User: One loop of this target, a lipocalin-like protein from Chitinophagaceae, carries a phenylalanine flanked by glycines. How does a nanobody meet it?

Target: MKRWLLFTTLIIFLSSCTKGVIDVTPRSVSGTWVVADASRSDGFGWQYFRSGLENGVFDFYRDGSAEYDDGYNLMRGSWRIVTVIGGYYDQYGNYYDRSHDVWEVNVYDRSTRASVDMYFDDIAVYSNRIVATNYDGRFINRYTFRRL

Starting nanobody: QVQLVESGGGSVQAGGSLRLSCAASGSTSSIISMGWFRQAPGKEREGVAALRLEDGYTYYADSVKGRFTVSLDNAKNTVYLQMNSLKPEDTALYYCAAYAFVRDPSGRPYPYMYWGQGTQVTVSA

Computed backbone of the complex, before any changes:
């Protein structure tokens, strides 16, 4: 089933409340996850796309190690939360003069030479879901991870 | 920086038509998409219609599909909103917006939305 999602971009966050979001910690991020879907926006609407990661399984370990297994590659590496000091711009162009957390995931399979390298400019963690956002200079890319 | 100049707003009777224009100037090569939002008194700003510059993909709110058409003049970086079969519910302040990417001092790309000043559209019964 194909669905087109048109979101009105909310310009003001004054009434926004982020329900269910928990702290970004090794405990909350660790576990077994799949990419359930990916969507991207050019500021006016969201479109689903195939990221290529949906057929594999991520394991994030509390020690910062990571694995990705898609049945053809067994990639190993690391994940980390990096605090960026100073201000940043959000996806709507609003400037915030505070530090924030980004999420990096880097895995590779030495034998097949396949790799996955992800840098997320924003992350929201829920008990069974991670919503992570990447800016690539063209789209706002949003990945939904689901805990297995 | 991008500047957006809107024109074409005004008053019209229900069933009438208006055409809004929005010309972009400045650092226009950074613009990915252009479009229109509207805000009626006491309501939240809502998206109306938009167009992606590279491939012409269009977005429309359900409430305006079939009545409004967004289009682009590539040579002039100007987006148009043709509004037909106007209803009193279409009365609002209409804002042009341009979605672009800017780079922070570290070189990371971030999304940014430029806004026009708004143009009033009033539809009388």
């Amino acid at each position: 089933m194909k669905r087109w999602l048109l979101f009105t971009t909310l310009i003001i966050f004054l009434s926004s409340c982020t329900k269910g979001v928990i702290d970004v910690t090794p405990r909350s991020v660790s576990g077994t996850w799949v990419v359930a879907d990916a969507s991207r926006s050019d500021g006016f609407g969201w479109q689903y796309f195939r990221s290529g990661l949906e057929n594999g399984v991520f394991d994030f370990y509390r020690d910062g190690s990571a694995e990705y297994d898609d049945g053809y590659n067994l990639m190993r590496g690391s994940w980390r939360i990096v605090t960026v000091i100073g201000g940043y711009y959000d996806q709507y162009g609003n400037y915030y003069d505070r530090s924030h957390d980004v999420w990096e995931v880097n895995v590779y399979d030495r034998s097949t030479r396949a790799s996955v390298d992800m840098y997320f400019d924003d992350i929201a963690v829920y008990s069974n879901r991670i919503v992570a956002t990447n800016y690539d200079g063209r789209f706002i890319n949003r990945y939904t991870f689901r805990r297995l | 920086q991008v500047q957006l100049v809107e024109s074409g707003g005004g008053s019209v009777q229900a069933g009438g038509s208006l055409r809004l224009s929005c010309a972009a100037s400045g650092s226009t090569s950074s613009i990915i998409s252009m479009g229109w939002f509207r805000q009626a008194p006491g309501k939240e700003r809502e998206g109306v219609a938009a167009l992606r510059l590279e491939d012409g993909y269009t977005y429309y709110a359900d409430s305006v599909k079939g009545r409004f058409t967004v289009s682009l003049d590539n040579a002039k970086n100007t987006v148009y909103l043709q509004m037909n079969s106007l209803k009193p519910e279409d009365t609002a302040l209409y804002y042009c917006a341009a979605y672009a990417f800017v780079r922070d001092p570290s070189g990371r790309p971030y999304p940014y939305m430029y806004w026009g000043q708004g143009t009033q559209v009033t539809v009388s019964a």

Reply: That is the target's F44, and the nanobody surrounds it with S33, F37, A50, Y59, A97, Y99 and M113, numbered sequentially rather than by an antibody scheme. All structures are computed, and each change in binding is a model's judgment of the interface, not a measurement.

User: The first round mutates the nanobody's CDR3 with Y99N. What happens?

Reply: It ranks far lower, with no reliable pose. The tyrosine lies against the target's D42, G43, F44 and I140, a surface that small, polar asparagine probably cannot cover.

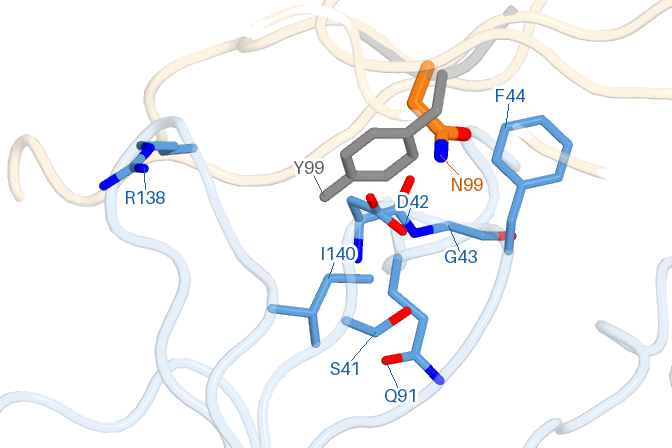
Y99N laid onto the earlier pose, with the old side chain gray, the new one orange and target residues, including D42, F44 and I140, blue. Only one of the repeated predictions is pictured each time, with dashes for its possible hydrogen bonds; the text counts only contacts that most of the models share.

User: What about A50L and E54Y in CDR2, with Y110V in CDR3?

Reply: Predicted binding is far weaker, and the pose is uncertain. Originally A50 touches the target's F44, E54 forms a salt bridge with its R138, and Y110 rests on its Y89 and Y135. Crowding, lost charge or lost packing could each be responsible.

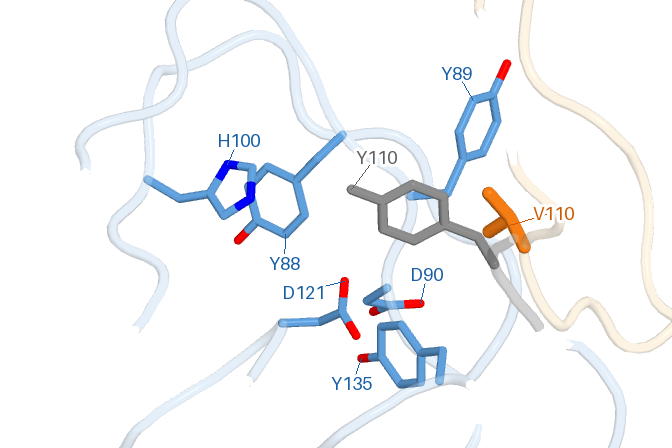
Y110V laid onto the earlier pose, near target Y89 and Y135.

User: And A97V, at the base of CDR3?

Reply: The ranking is about the same. Valine touches the target's F44 as alanine does, but the pose shifts, and the nanobody's S33 now hydrogen-bonds to the backbone of target D42. The extra bulk seems tolerated, but the starting design stays.

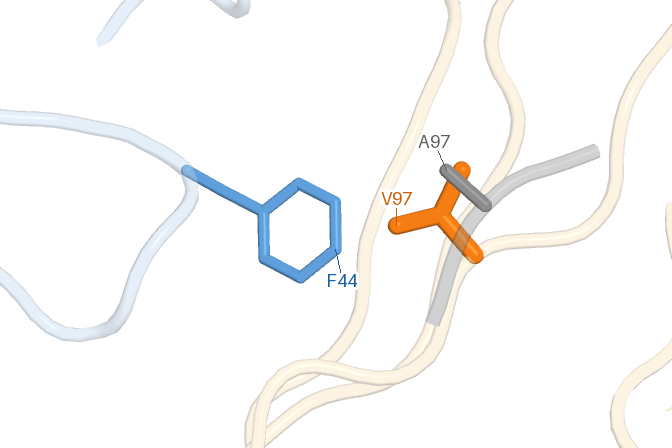
A97V beside target F44.

User: How does S33Y in CDR1 fare?

Reply: It ranks far lower, and the model cannot place it confidently. Serine hydrogen-bonds to the target's D42 and sits against its F44, where a large ring probably has no room.

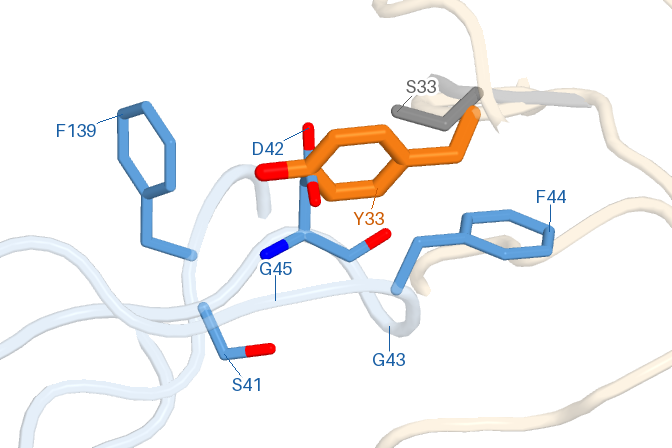
S33Y laid onto the earlier pose, by target D42 and F44.

User: What does Y110S do?

Reply: Predicted binding hardly changes, so it is not kept. Packing against the target's Y89 and Y135 dwindles to a graze of Y89. This ring looks dispensable, which points suspicion in the earlier triple mutant toward A50L or E54Y, although valine may behave differently from serine.

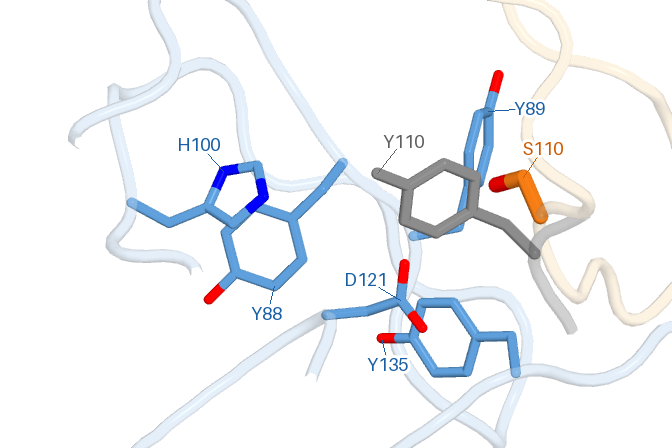
Y110S near target Y89 and Y135.

User: And F101Y in CDR3?

Reply: Predicted binding is much weaker, with no dependable pose. Phenylalanine nestles among the target's Y135, G137, R138 and F139. Tyrosine adds only a hydroxyl, which may clash there or be buried without a partner.

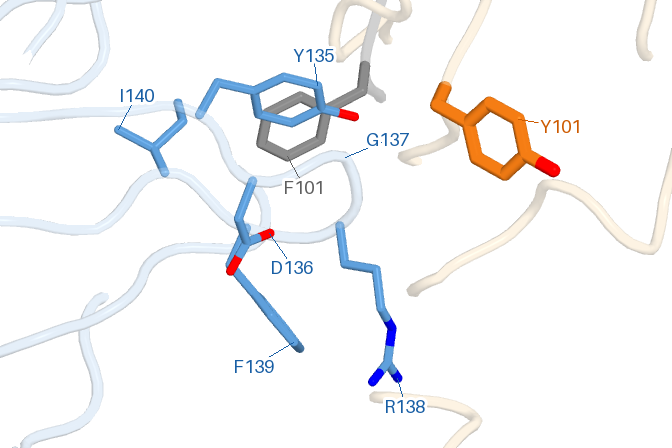
F101Y among target Y135, G137, R138 and F139.

User: What comes of T28I in CDR1, with S106R and Y112K in CDR3?

Reply: Together they rank higher and become the best design so far. Position 28 has no lasting target contact either way. R106 reaches the target's V84, which serine does not, while K112 only brushes its Y92 and G93, where tyrosine packs against G93. The nanobody's D104 also gains contact with target Y89, and its S33 bonds to the target's D42 backbone. No single mutation can take the credit.

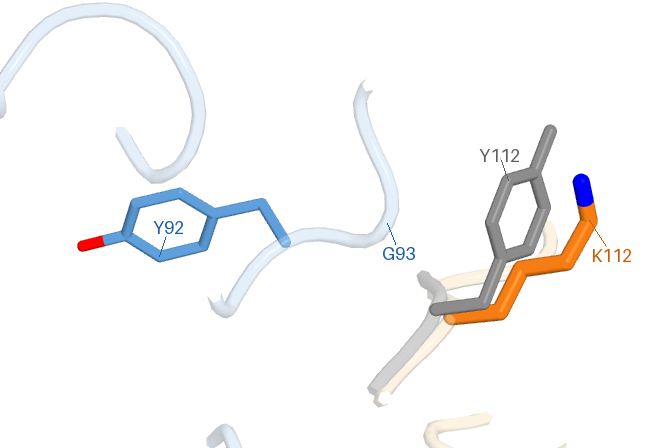
Y112K beside target Y92 and G93.

User: On that design, what about V102L in CDR3?

Reply: Predicted binding is stronger, and the mutation carries forward. Neither side chain holds a contact with the target, so the effect is presumably indirect. Elsewhere, the nanobody's I32, Y57 and M113 gain packing on the target's D42, Q47 and G43 respectively.

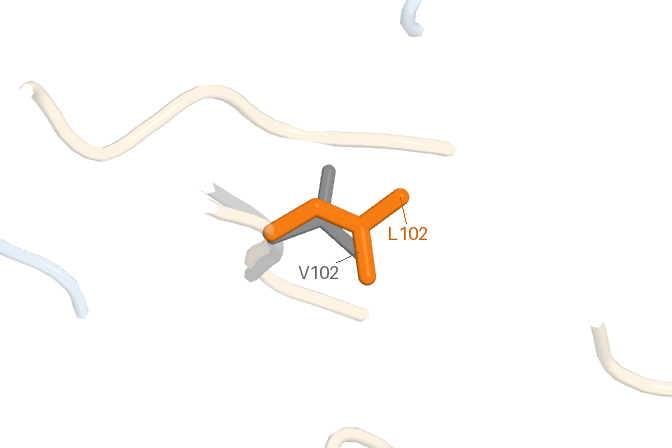
V102L, with no target residue close enough to draw.

User: And D104S, further along that loop?

Reply: It ranks level with the best design so far, which stays. Serine and aspartate both lie against the target's Y89, so this contact apparently needs no negative charge.

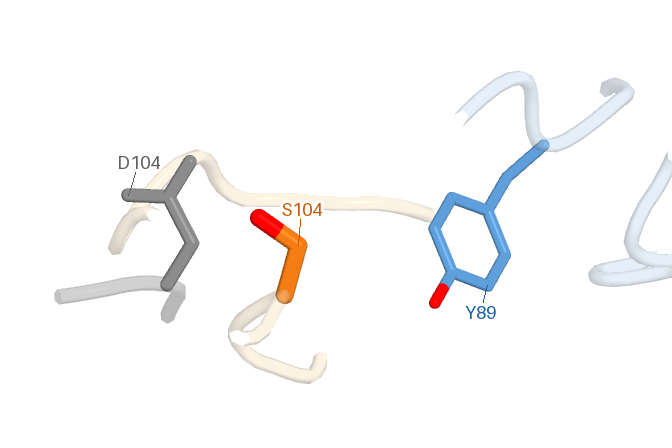
D104S beside target Y89.

User: How about A97S?

Reply: Predicted binding holds steady, and alanine remains. Serine still touches the target's F44, though the nanobody's I32 and M113 lose contact with target R138 and G43. Alanine, valine and serine all seem to fit here.

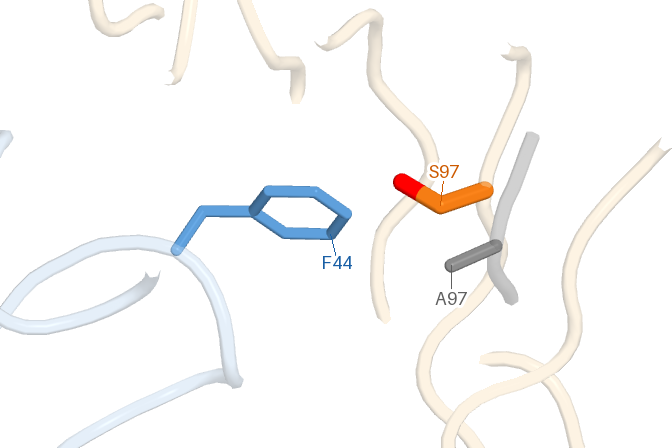
A97S beside target F44.

User: What does G35R in CDR1 do?

Reply: It ranks far lower and yields no trustworthy pose. Glycine just grazes the target's F44, and a long, charged arginine probably intrudes on the space that ring occupies.

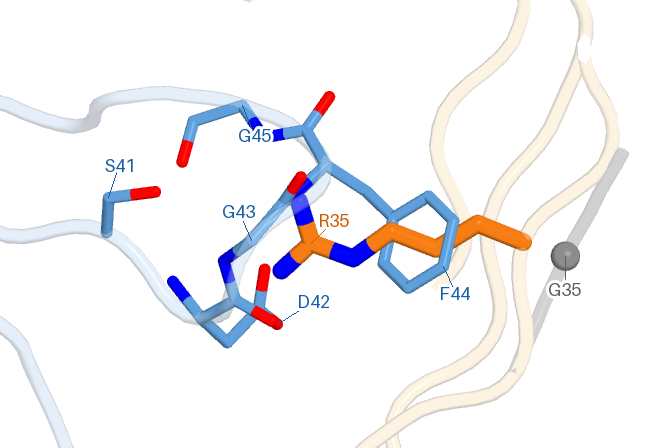
G35R laid onto the earlier pose, near target D42, G43 and F44.

User: And K112A?

Reply: Predicted binding is weaker, so lysine stays. Its light touch on the target's Y92 and G93 shrinks to G93 alone, and the nanobody's I32 and D104 lose their packing on target D42 and Y89. Lysine's length or charge may help position CDR3, but such faint contacts explain little.

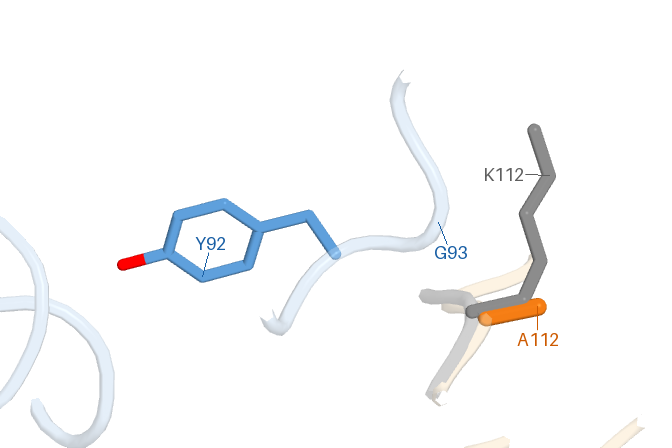
K112A near target Y92 and G93.

User: What about R52M and Y59F in CDR2, with P105L in CDR3?

Reply: The combination ranks lower. M52 still touches the target's D42 and F139, and adds R138, but cannot form arginine's salt bridge to D42. F59 loses tyrosine's hydrogen bond to D42 and its packing there and on F44, meeting target W4 instead. The nanobody's Y57 also moves from target Q47 to W4, and L105 loses proline's faint contact with target Y89. Depriving D42 of two polar partners is a plausible cause, though no mutation is isolated.

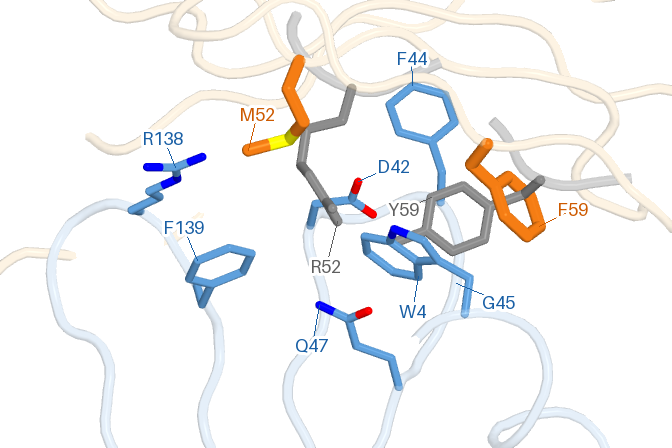
Y59F and R52M, with target residues including W4, D42, F44 and F139.

User: How does Y99F fare?

Reply: It ranks higher and is now the best design so far. Phenylalanine keeps the packing on the target's D42, G43 and I140, while giving up tyrosine's hydrogen bond to the target's Q91 backbone. The nanobody's S33 switches from the backbone of target D42 to its side chain, and I32 loses touch with it. Considering Y99N too, the ring seems to be what matters, and it may settle better without the hydroxyl.

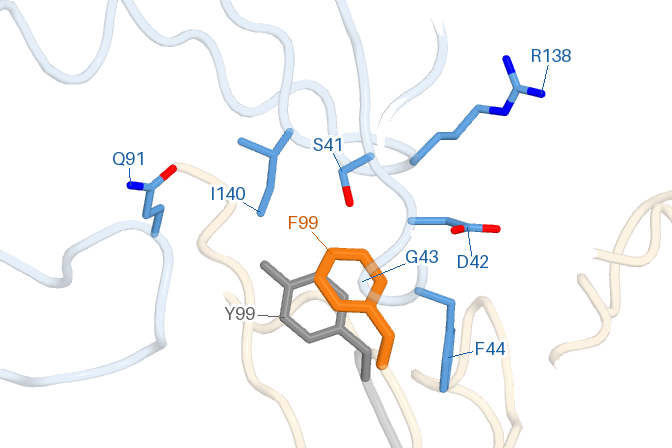
Y99F among target D42, G43, Q91 and I140.

User: And A50F, F99Y and P111A together?

Reply: Predicted binding is far weaker, and no confident placement emerges. Beforehand, A50 touches the target's F44, F99 covers its D42, G43 and I140, and P111 lies against its Q91, Y135 and I140, with a backbone hydrogen bond to its G93. Earlier designs dock well with Y99, so crowding at 50 or loss of the rigid proline is the likelier cause.

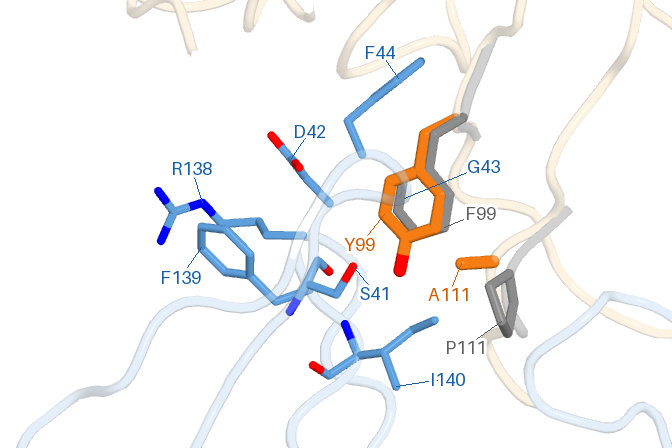
F99Y and P111A laid onto the earlier pose, with target residues including D42, F44 and I140.

User: What does A98S in CDR3 do?

Reply: The ranking barely moves, and it is not adopted. Alanine only skims the target's F44 and serine makes no regular contact, so little seems at stake.

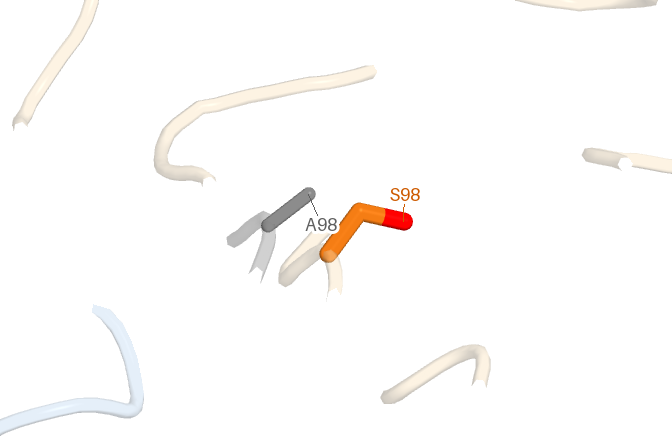
A98S, with no target residue near enough to show.

User: What about R106S?

Reply: Predicted binding is essentially unchanged, so arginine stays. By now it only brushes the target's V84 and Y119, and serine loses even that. This suggests the earlier three-mutation gain owes little to R106.

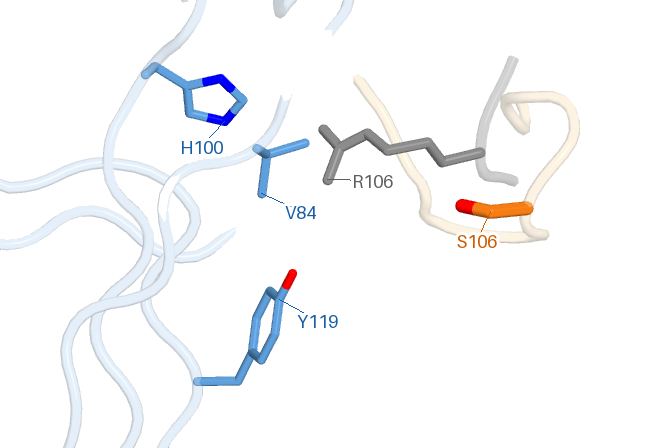
R106S near target V84 and Y119.

User: And S33A?

Reply: It ranks about equal, and serine is retained. Alanine still sits against the target's D42 and F44 but cannot make the hydrogen bond to D42, while the nanobody's Y110 gains contact with target G93. Given S33Y, smallness appears to matter more than the hydroxyl.

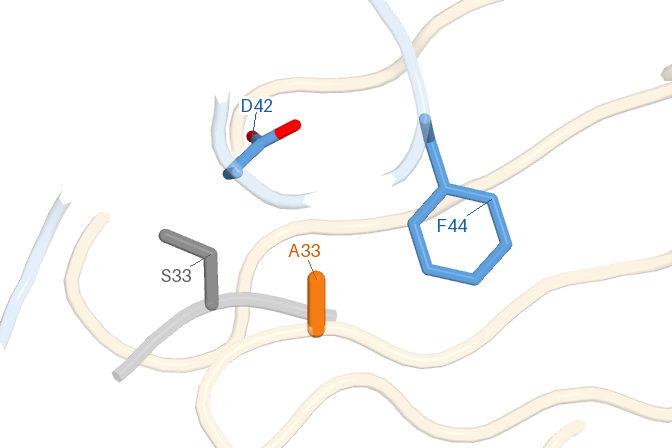
S33A beside target D42 and F44.

User: Which design comes out best overall?

Reply: The one carrying T28I, Y99F, V102L, S106R and Y112K. It ranks far higher than the start, with a confidently predicted interface.

Its sequence: QVQLVESGGGSVQAGGSLRLSCAASGSISSIISMGWFRQAPGKEREGVAALRLEDGYTYYADSVKGRFTVSLDNAKNTVYLQMNSLKPEDTALYYCAAFAFLRDPRGRPYPKMYWGQGTQVTVSA

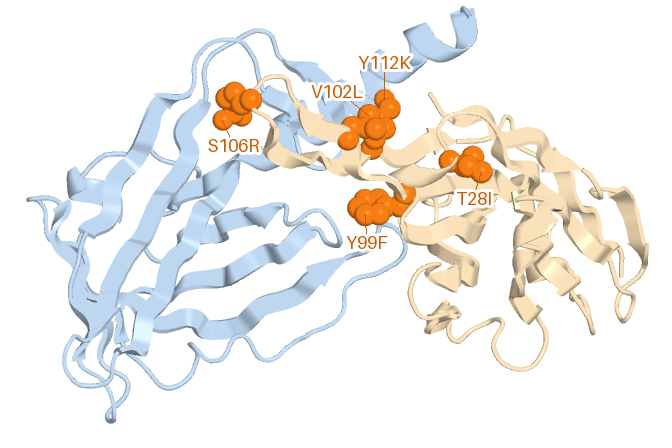
The whole final complex, with the target pale blue, the nanobody pale orange and side chains that differ from the start as orange spheres.

User: So what does this target want from a binder?

Reply: The predictions favor a roomy cradle for the target's F44. On the nanobody, that means small residues at 33, 35, 97 and probably 50, alongside F37, Y59 and M113. They also favor phenylalanine at 99, over the target's D42, G43 and I140, and at 101, against its Y135 and G137 to F139.

Around this core, the nanobody's R52, E54 and R108 form modelled salt bridges with the target's D42, R138 and D121, and its P111 rests on target Y135 and I140, though none of these is tested alone. Leucine is preferred to valine at nanobody position 102 and lysine to alanine at 112, while 98, 104, 106 and 110 all accept serine.

The predictions argue against bulk at 33 or 35, a small polar residue at 99, a hydroxyl on the ring at 101 and, less certainly, removing the polar partners of the target's D42 at 52 and 59.